Binder design against a Kocuria dehydrogenase

The target is a dehydrogenase from Kocuria, possibly a single domain of it.

Target sequence: MAFLRDYRAARRDEAELGLGVWRRAHDRFRRGLDRFHQILESLPDTSLAQSVVPTANALADLLPEVRAVCAAAQRTAPSRSYDIPASPGGYLNDVHRELSRAGNAMAQAAEALTMARFMRADDESAAHRLDAVVRRAEAVREHVERAGELLQRG

Starting minibinder: SLRARMEEALKELGIYIVGDFDDYDALLEYVEGLGDPEKSEFMPPENARELLETVRAHPGDAEAAVRALRRALRRMIRRVREADAAEAA

Computed backbone of the complex, before any changes:
Amino acid sequence: MAFLRDYRAARRDEAELGLGVWRRAHDRFRRGLDRFHQILESLPDTSLAQSVVPTANALADLLPEVRAVCAAAQRTAPSRSYDIPASPGGYLNDVHRELSRAGNAMAQAAEALTMARFMRADDESAAHRLDAVVRRAEAVREHVERAGELLQRG
Amino acid sequence: SLRARMEEALKELGIYIVGDFDDYDALLEYVEGLGDPEKSEFMPPENARELLETVRAHPGDAEAAVRALRRALRRMIRRVREADAAEAA
């Protein structure tokens, strides 16, 4: 039953991530990842789609890492609001900023993939746009890693 | 074809991407990137400037900025459609 599975997943998310900024940061990243997959599945050019699969897999592997950062942040400084909890030196603000930048890079990767939807297979621009998708995905990974590092040092 | 790509991209941005922002600084940073050719290659500079001005009109208020951005994106989509109609006539 899809409804009961969704209900239990939501209860697990609430227990681990809370109902504040850390839950929202996680859910924004997941929605961006879901959108990236939706665009990939809609690509008419199967050769281009196959070229993007390794990048899509790398992005999907980051979701558990984002969840781990958000869950650890929620345990450290529980949140129930839009405000980022106070912290020594503002390190939680820095963590949240890197998570936001990861989400921004994910959106930029989805945008680049959307534009590739209209490209011809033999177009030099197609190769250039695949590179843009790859670069945006590398930025996502870098921001997620930086968020985790900042949280560990705090 | 270029206009069709522009319309689809504006719909994606407005429907699926901008609506997910709930932090003003993150939204501002993203919209600033739309004007950076190293981060976005499809957005005309005048459109990127209009979106940036829209976000800056609602400082610190992501929900108001997102609503205003959606209205701006709908206007941009309408302009693209009107240009297509004028060329067909």
């Amino acid at each position: 039953m899809a409804f009961l599975r969704d209900y239990r997943a939501a209860r697990r998310d609430e227990a681990e991530l809370g109902l504040g900024v850390w839950r929202r940061a996680h859910d924004r990243f997941r929605r961006g990842l879901d959108r990236f997959h939706q665009i990939l599945e809609s690509l008419p050019d199967t050769s281009l789609a196959q070229s993007v699969v390794p990048t899509a897999n790398a992005l999907a592997d980051l979701l558990p890492e984002v969840r781990a950062v958000c869950a650890a942040a929620q345990r450290t400084a529980p949140s129930r609001s839009y405000d980022i909890p106070a912290s020594p030196g503002g390190y939680l603000n820095d963590v949240h900023r890197e998570l936001s930048r990861a989400g921004n890079a994910m959106a930029q990767a989805a945008e680049a993939l959307t534009m590739a939807r209209f490209m011809r297979a033999d177009d030099e621009s197609a190769a250039h746009r695949l590179d843009a998708v790859v670069r945006r995905a590398e930025a996502v990974r870098e921001h997620v890693e930086r968020a985790g590092e900042l949280l560990q040092r705090g | 074809s270029l206009r069709a790509r522009m319309e689809e991209a504006l719909k994606e941005l407005g429907i699926y991407i901008v609506g997910d922002f709930d932090d003003y600084d993150a939204l501002l940073e993203y919209v600033e990137g739309l004007g950076d050719p190293e981060k976005s290659e499809f957005m005309p500079p005048e459109n990127a400037r209009e979106l940036l001005e829209t976000v800056r009109a609602h400082p610190g208020d992501a929900e108001a900025a997102v609503r205003a951005l959606r209205r701006a994106l709908r206007r941009m989509i309408r302009r693209v459609r009107e240009a297509d109609a004028a060329e067909a006539a």

All structures and binding effects described here are predicted rather than measured.

Trial 1 makes Glu29Gln in the starting design, which is the incumbent, or best so far. Glu29, on the binder's second helix, forms a salt bridge with the target's Arg101. Computed binding goes down. The variant cannot be placed reliably, but the lost charge is a plausible cause.

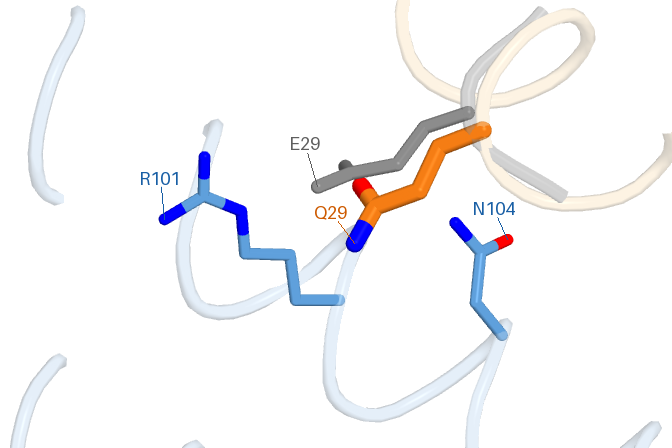
Glu29Gln overlaid on the incumbent's pose near Arg101 and Asn104, with the old side chain gray, the new one orange and target residues blue. In every panel, a dashed line is a polar contact in that particular model; a bond that most other predictions lack is treated as absent in the text.

Trial 2 combines Ala9Glu, Tyr30Phe and Phe42Gln. First-helix Ala9 grazes the target's Met115, second-helix Tyr30 lies against its Asn104, Ala107 and Gln108, and loop residue Phe42 against its Glu111 and Met115. The calculation disfavors the trio. No dependable pose emerges, and no single swap can be blamed.

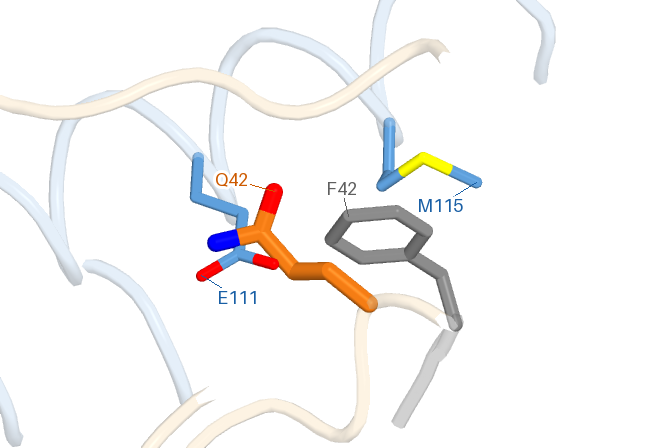
Phe42Gln overlaid on the incumbent's pose, with the target's Glu111 and Met115.

Trial 3, Tyr30Leu, replaces only the ring covering the target's Asn104, Ala107 and Gln108. The variant is predicted to bind more weakly. Its placement is uncertain; leucine may be too small for this patch.

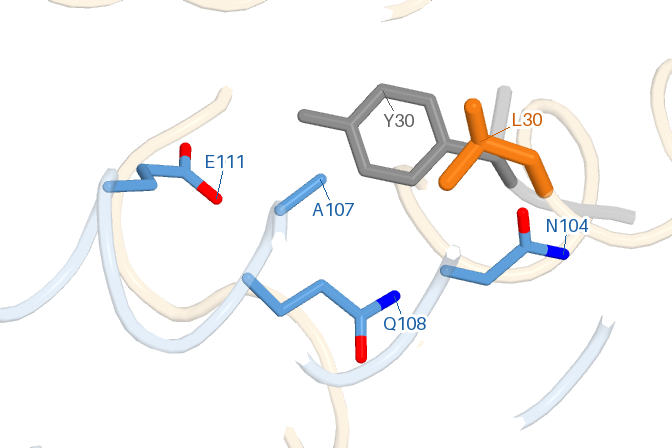
Tyr30Leu with the target's Asn104, Ala107, Gln108 and Glu111.

Trial 4, Glu29Thr, changes the partner of the target's Arg101. A weaker binder is expected. The pose is unresolved, but short, neutral threonine could not keep the salt bridge.

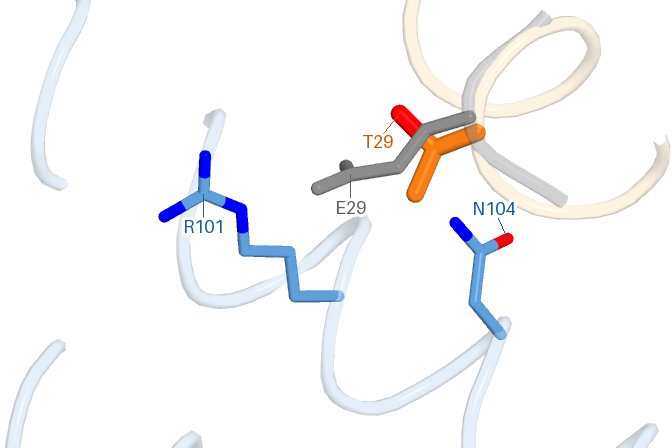
Glu29Thr overlaid on the incumbent's pose, with the target's Arg101 and Asn104.

Trial 5, Glu29Trp, puts a large ring in place of that same acid. Computed binding falls, again without a trustworthy pose. Three neutral replacements of different shapes all fare worse, suggesting that charge matters here.

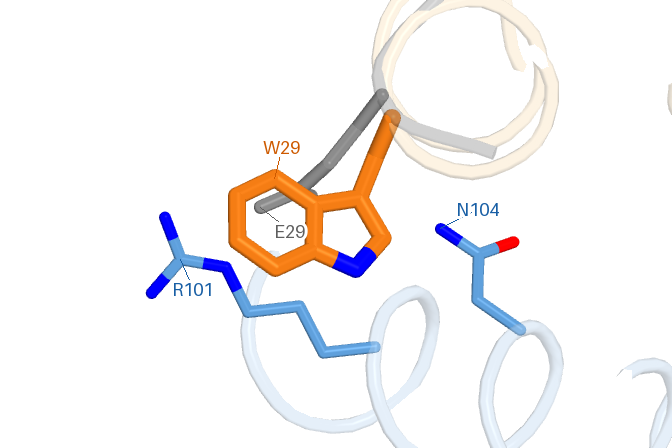
Glu29Trp overlaid on the incumbent's pose, with the target's Arg101 and Asn104.

Trial 6 is Asn47Leu, at a third-helix position with no lasting target contact. The calculation favors it, and it becomes the incumbent. Leu47 also stays off the target, although the binder's Ala4 now meets the target's Phe118. The contacts do not explain the gain.

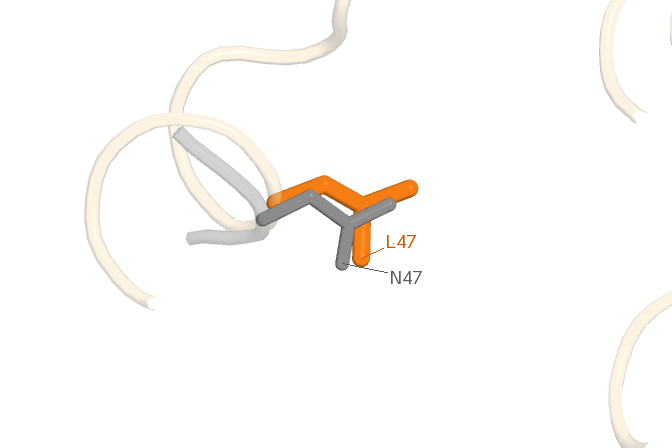
Asn47Leu, with no target residue near enough to draw.

Trial 7 is Leu10His, on the first helix, where leucine makes no consistent contact with the target. The variant is predicted to bind much more tightly and takes over as incumbent. His10 rests against the target's Glu111 and Met115, and the binder's Leu2 and Met6 reach the target's Phe118, with Met6 also touching Met115. The binder gives up the contacts of Ala4 with Phe118 and Arg5 with Met115, and Glu8's salt bridge to Arg117. A polar ring probably suits a site that is part acid and part hydrophobic, and may help reseat the helix.

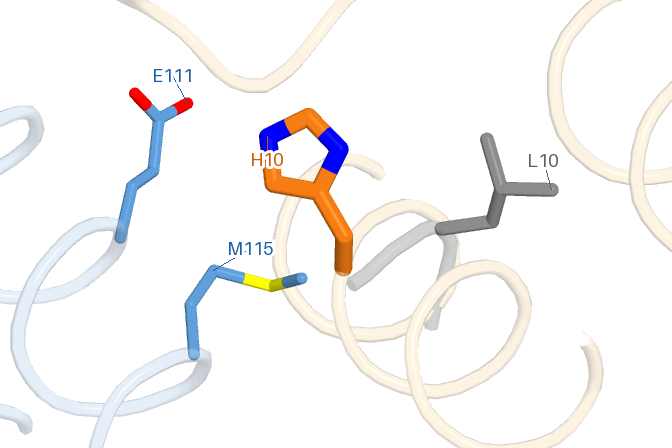
Leu10His with the target's Glu111 and Met115.

Trial 8, Arg5Ile, alters a first-helix residue that only brushes the target's Phe118. Computed binding drops sharply. No reliable pose results, and so light a contact does not account for the loss.

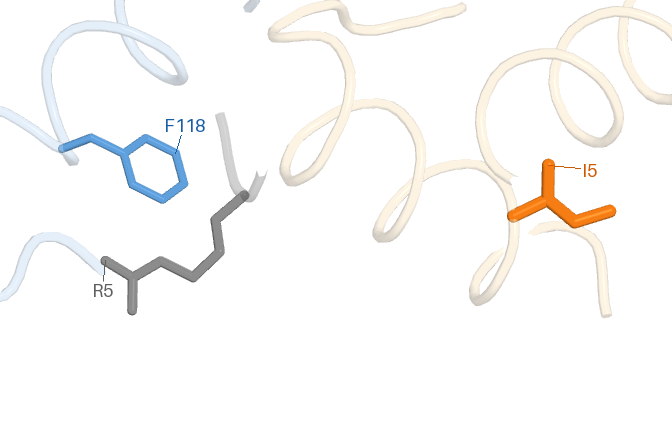
Arg5Ile overlaid on the incumbent's pose, with the target's Phe118.

Trial 9 is Tyr30Pro. The tyrosine now lies against the target's Asn104 and Ala107 and hydrogen-bonds to its Glu111. The swap is strongly disfavored by the calculation. The binder's position is uncertain, but proline removes both ring and hydroxyl and probably disrupts the helix.

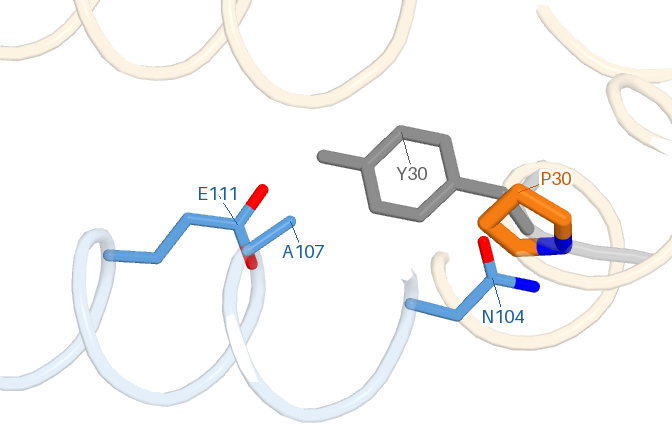
Tyr30Pro overlaid on the incumbent's pose, with the target's Asn104, Ala107 and Glu111.

Trial 10, Asp22Pro, changes a loop residue that forms a salt bridge with the target's Arg24 and touches its Tyr82. A much weaker binder is expected. The pose shifts: Pro22 meets the target's His96, and the binder's Tyr30 and Gly33 gain backbone hydrogen bonds to Gln108 and Arg136, respectively. Binder residues Leu2, His10 and Leu13 lose their respective contacts with Phe118, Met115 and Arg35. Losing the acid and stiffening the loop may together dislodge the first helix.

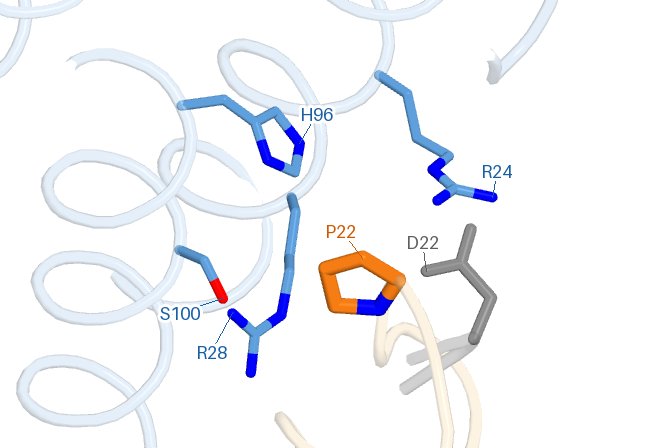
Asp22Pro, with the earlier binder laid onto the variant's pose, near the target's Arg24, Arg28, His96 and Ser100.

Trial 11 is Tyr16Asp, on the first helix, where tyrosine just skims the target's Arg35. Computed binding goes up, making this the incumbent. Asp16 forms a salt bridge with Arg35, likely worth more than the ring's glancing contact.

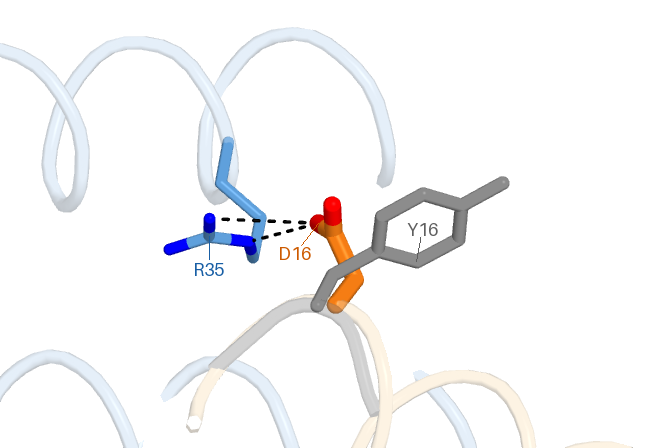
Tyr16Asp with the target's Arg35.

Trial 12 is Asp22Ser. In this incumbent the aspartate leans on the target's Tyr82. The variant is predicted to bind far more weakly, and it has no settled pose. Serine lacks proline's rigidity, so the loss common to both swaps points to the missing carboxylate near the target's Arg24.

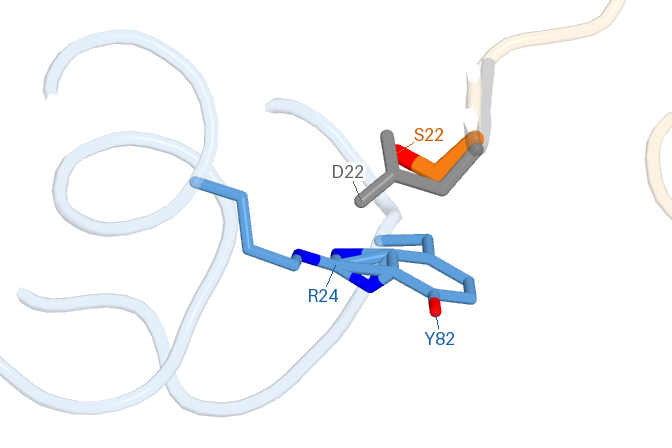
Asp22Ser overlaid on the incumbent's pose, with the target's Arg24 and Tyr82.

Trial 13, Lys39Glu, reverses the charge of a loop residue lying against the target's Gln108. The calculation disfavors it. Glu39 hydrogen-bonds to Gln108, but that may not make up for the packing of lysine's longer chain.

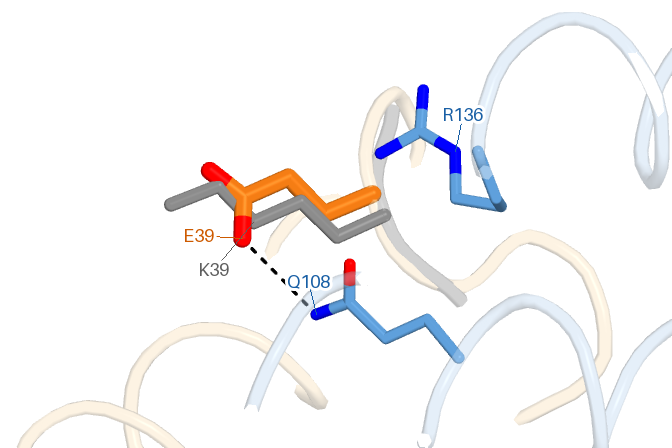
Lys39Glu with the target's Gln108 and Arg136.

Trial 14 is Ala26Lys, at a second-helix residue whose backbone hydrogen-bonds to the target's Asn104. Computed binding falls steeply. The variant cannot be positioned with confidence; a long, positive side chain may not fit where the backbone approaches so closely.

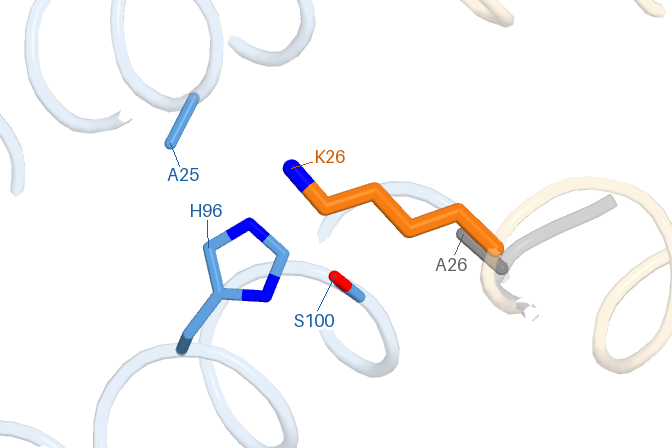
Ala26Lys overlaid on the incumbent's pose, with the target's Ala25, His96 and Ser100.

Trial 15 combines Leu13Arg, Asp16Asn and Asp23Glu. First-helix Leu13 touches the target's Arg35 and Glu111, Asp16 pairs with Arg35, and loop residue Asp23 grazes the target's His96 and Ser100. The result is expected to be a far weaker binder. No clear pose is found. Adding positive charge and removing an acid beside Arg35 could be responsible, though the swaps cannot be separated.

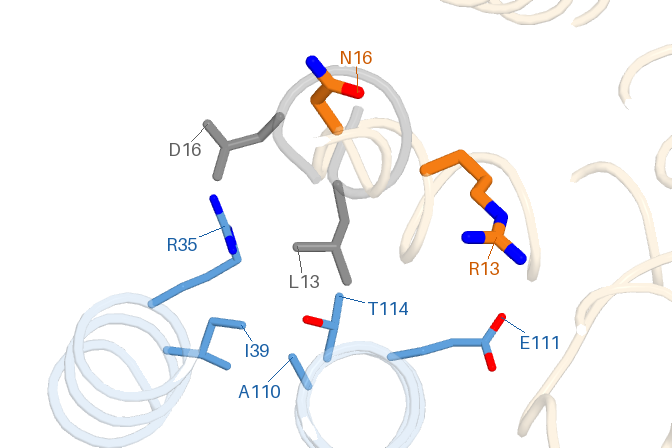
Leu13Arg and Asp16Asn overlaid on the incumbent's pose, with the target's Arg35, Glu111 and Thr114.

Trial 16 combines Glu8Val, Gly14Leu and Phe42Tyr. First-helix Glu8 and Gly14 have no persistent target contacts, while Phe42 touches the target's Met115 and Arg129. Tighter binding is predicted, and all three pass into the incumbent. Val8 stays clear of the target, Leu14 reaches its Glu111, and Tyr42 covers its Glu111, Ala112 and Met115. Fuller packing around Glu111 may help, as may replacing a helical glycine, but credit belongs to the set.

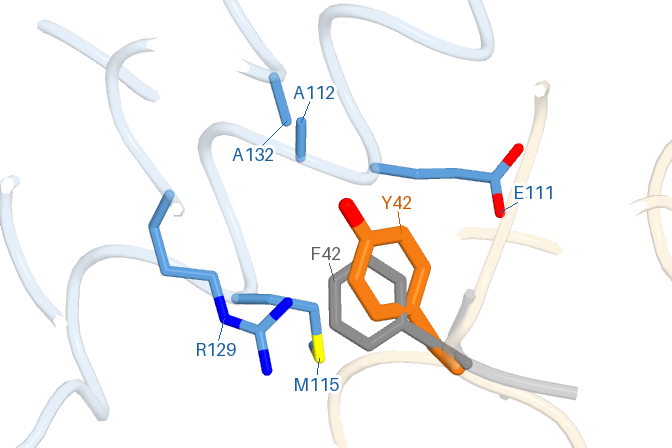
Phe42Tyr with the target's Glu111, Ala112, Met115 and Arg129.

Trial 17 combines Leu13Glu, Leu14Glu and Ile17Val on the first helix. Leu13 touches the target's Arg35, Glu111 and Thr114, Leu14 its Glu111, and Ile17 its Arg35 and Ala107. Computed binding goes down. Val17 keeps both partners, Glu13 keeps only Arg35, and Glu14 brings a like charge close to Glu111. The binder's Glu41 and Tyr42 gain contacts with His128 and Arg129, respectively, but Asp16 loses its salt bridge to Arg35 and Tyr30 its hydrogen bond to Glu111. Repulsion and thinner packing are plausible causes, with no swap isolated.

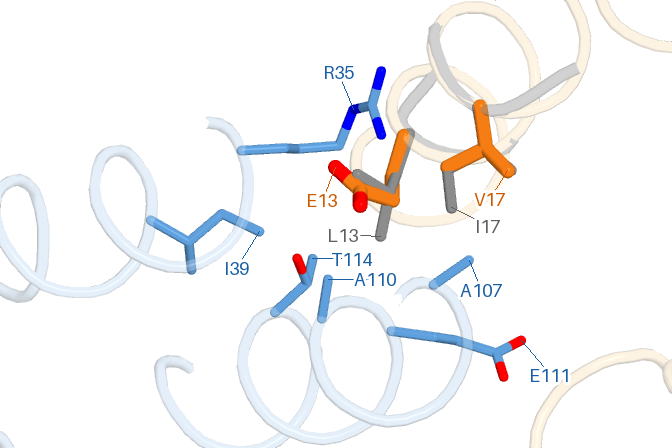
Leu13Glu and Ile17Val with the target's Arg35, Ala107, Glu111 and Thr114.

The best design is that of trial 16, carrying Glu8Val, Leu10His, Gly14Leu, Tyr16Asp, Phe42Tyr and Asn47Leu. It is predicted to bind much more tightly than the start, with a confidently modelled interface.

Final sequence: SLRARMEVAHKELLIDIVGDFDDYDALLEYVEGLGDPEKSEYMPPELARELLETVRAHPGDAEAAVRALRRALRRMIRRVREADAAEAA

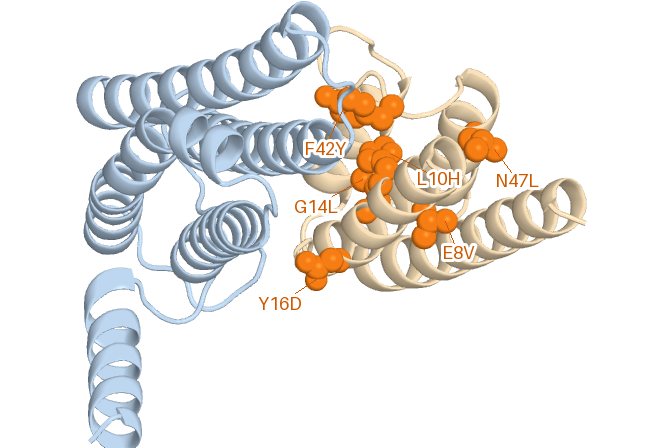
The final complex, target pale blue and binder pale orange, with side chains that differ from the start as orange spheres.

The predictions favor acids facing the target's arginines: binder Asp16 and Asp20 at Arg35, Asp20 also at Arg31, Asp22 at Arg24, Glu29 at Arg101 and Glu41 at Arg129. Single swaps support positions 16, 22 and 29; the others rest on modelled contacts alone.

Around the target's Glu111 and Met115, they favor polar rings and hydrophobic packing. The binder's His10 and Tyr30 hydrogen-bond to Glu111, while Leu13, Leu14 and Tyr42 enclose it. Binder Leu2, Met6 and Ala9 cover the target's Phe118, Ile17 lies against Arg35 and Ala107, and Phe21 against Arg28 and Asn104.

The calculations argue for keeping the binder's Arg5, Lys39 and small Ala26, and against neutral residues at 22 or 29 and leucine or proline at 30. Charged residues at 13 and 14 also look unpromising, though they were tried only in combinations. Despite the target's many arginines, an added acid is predicted to help only where it finds a positive partner.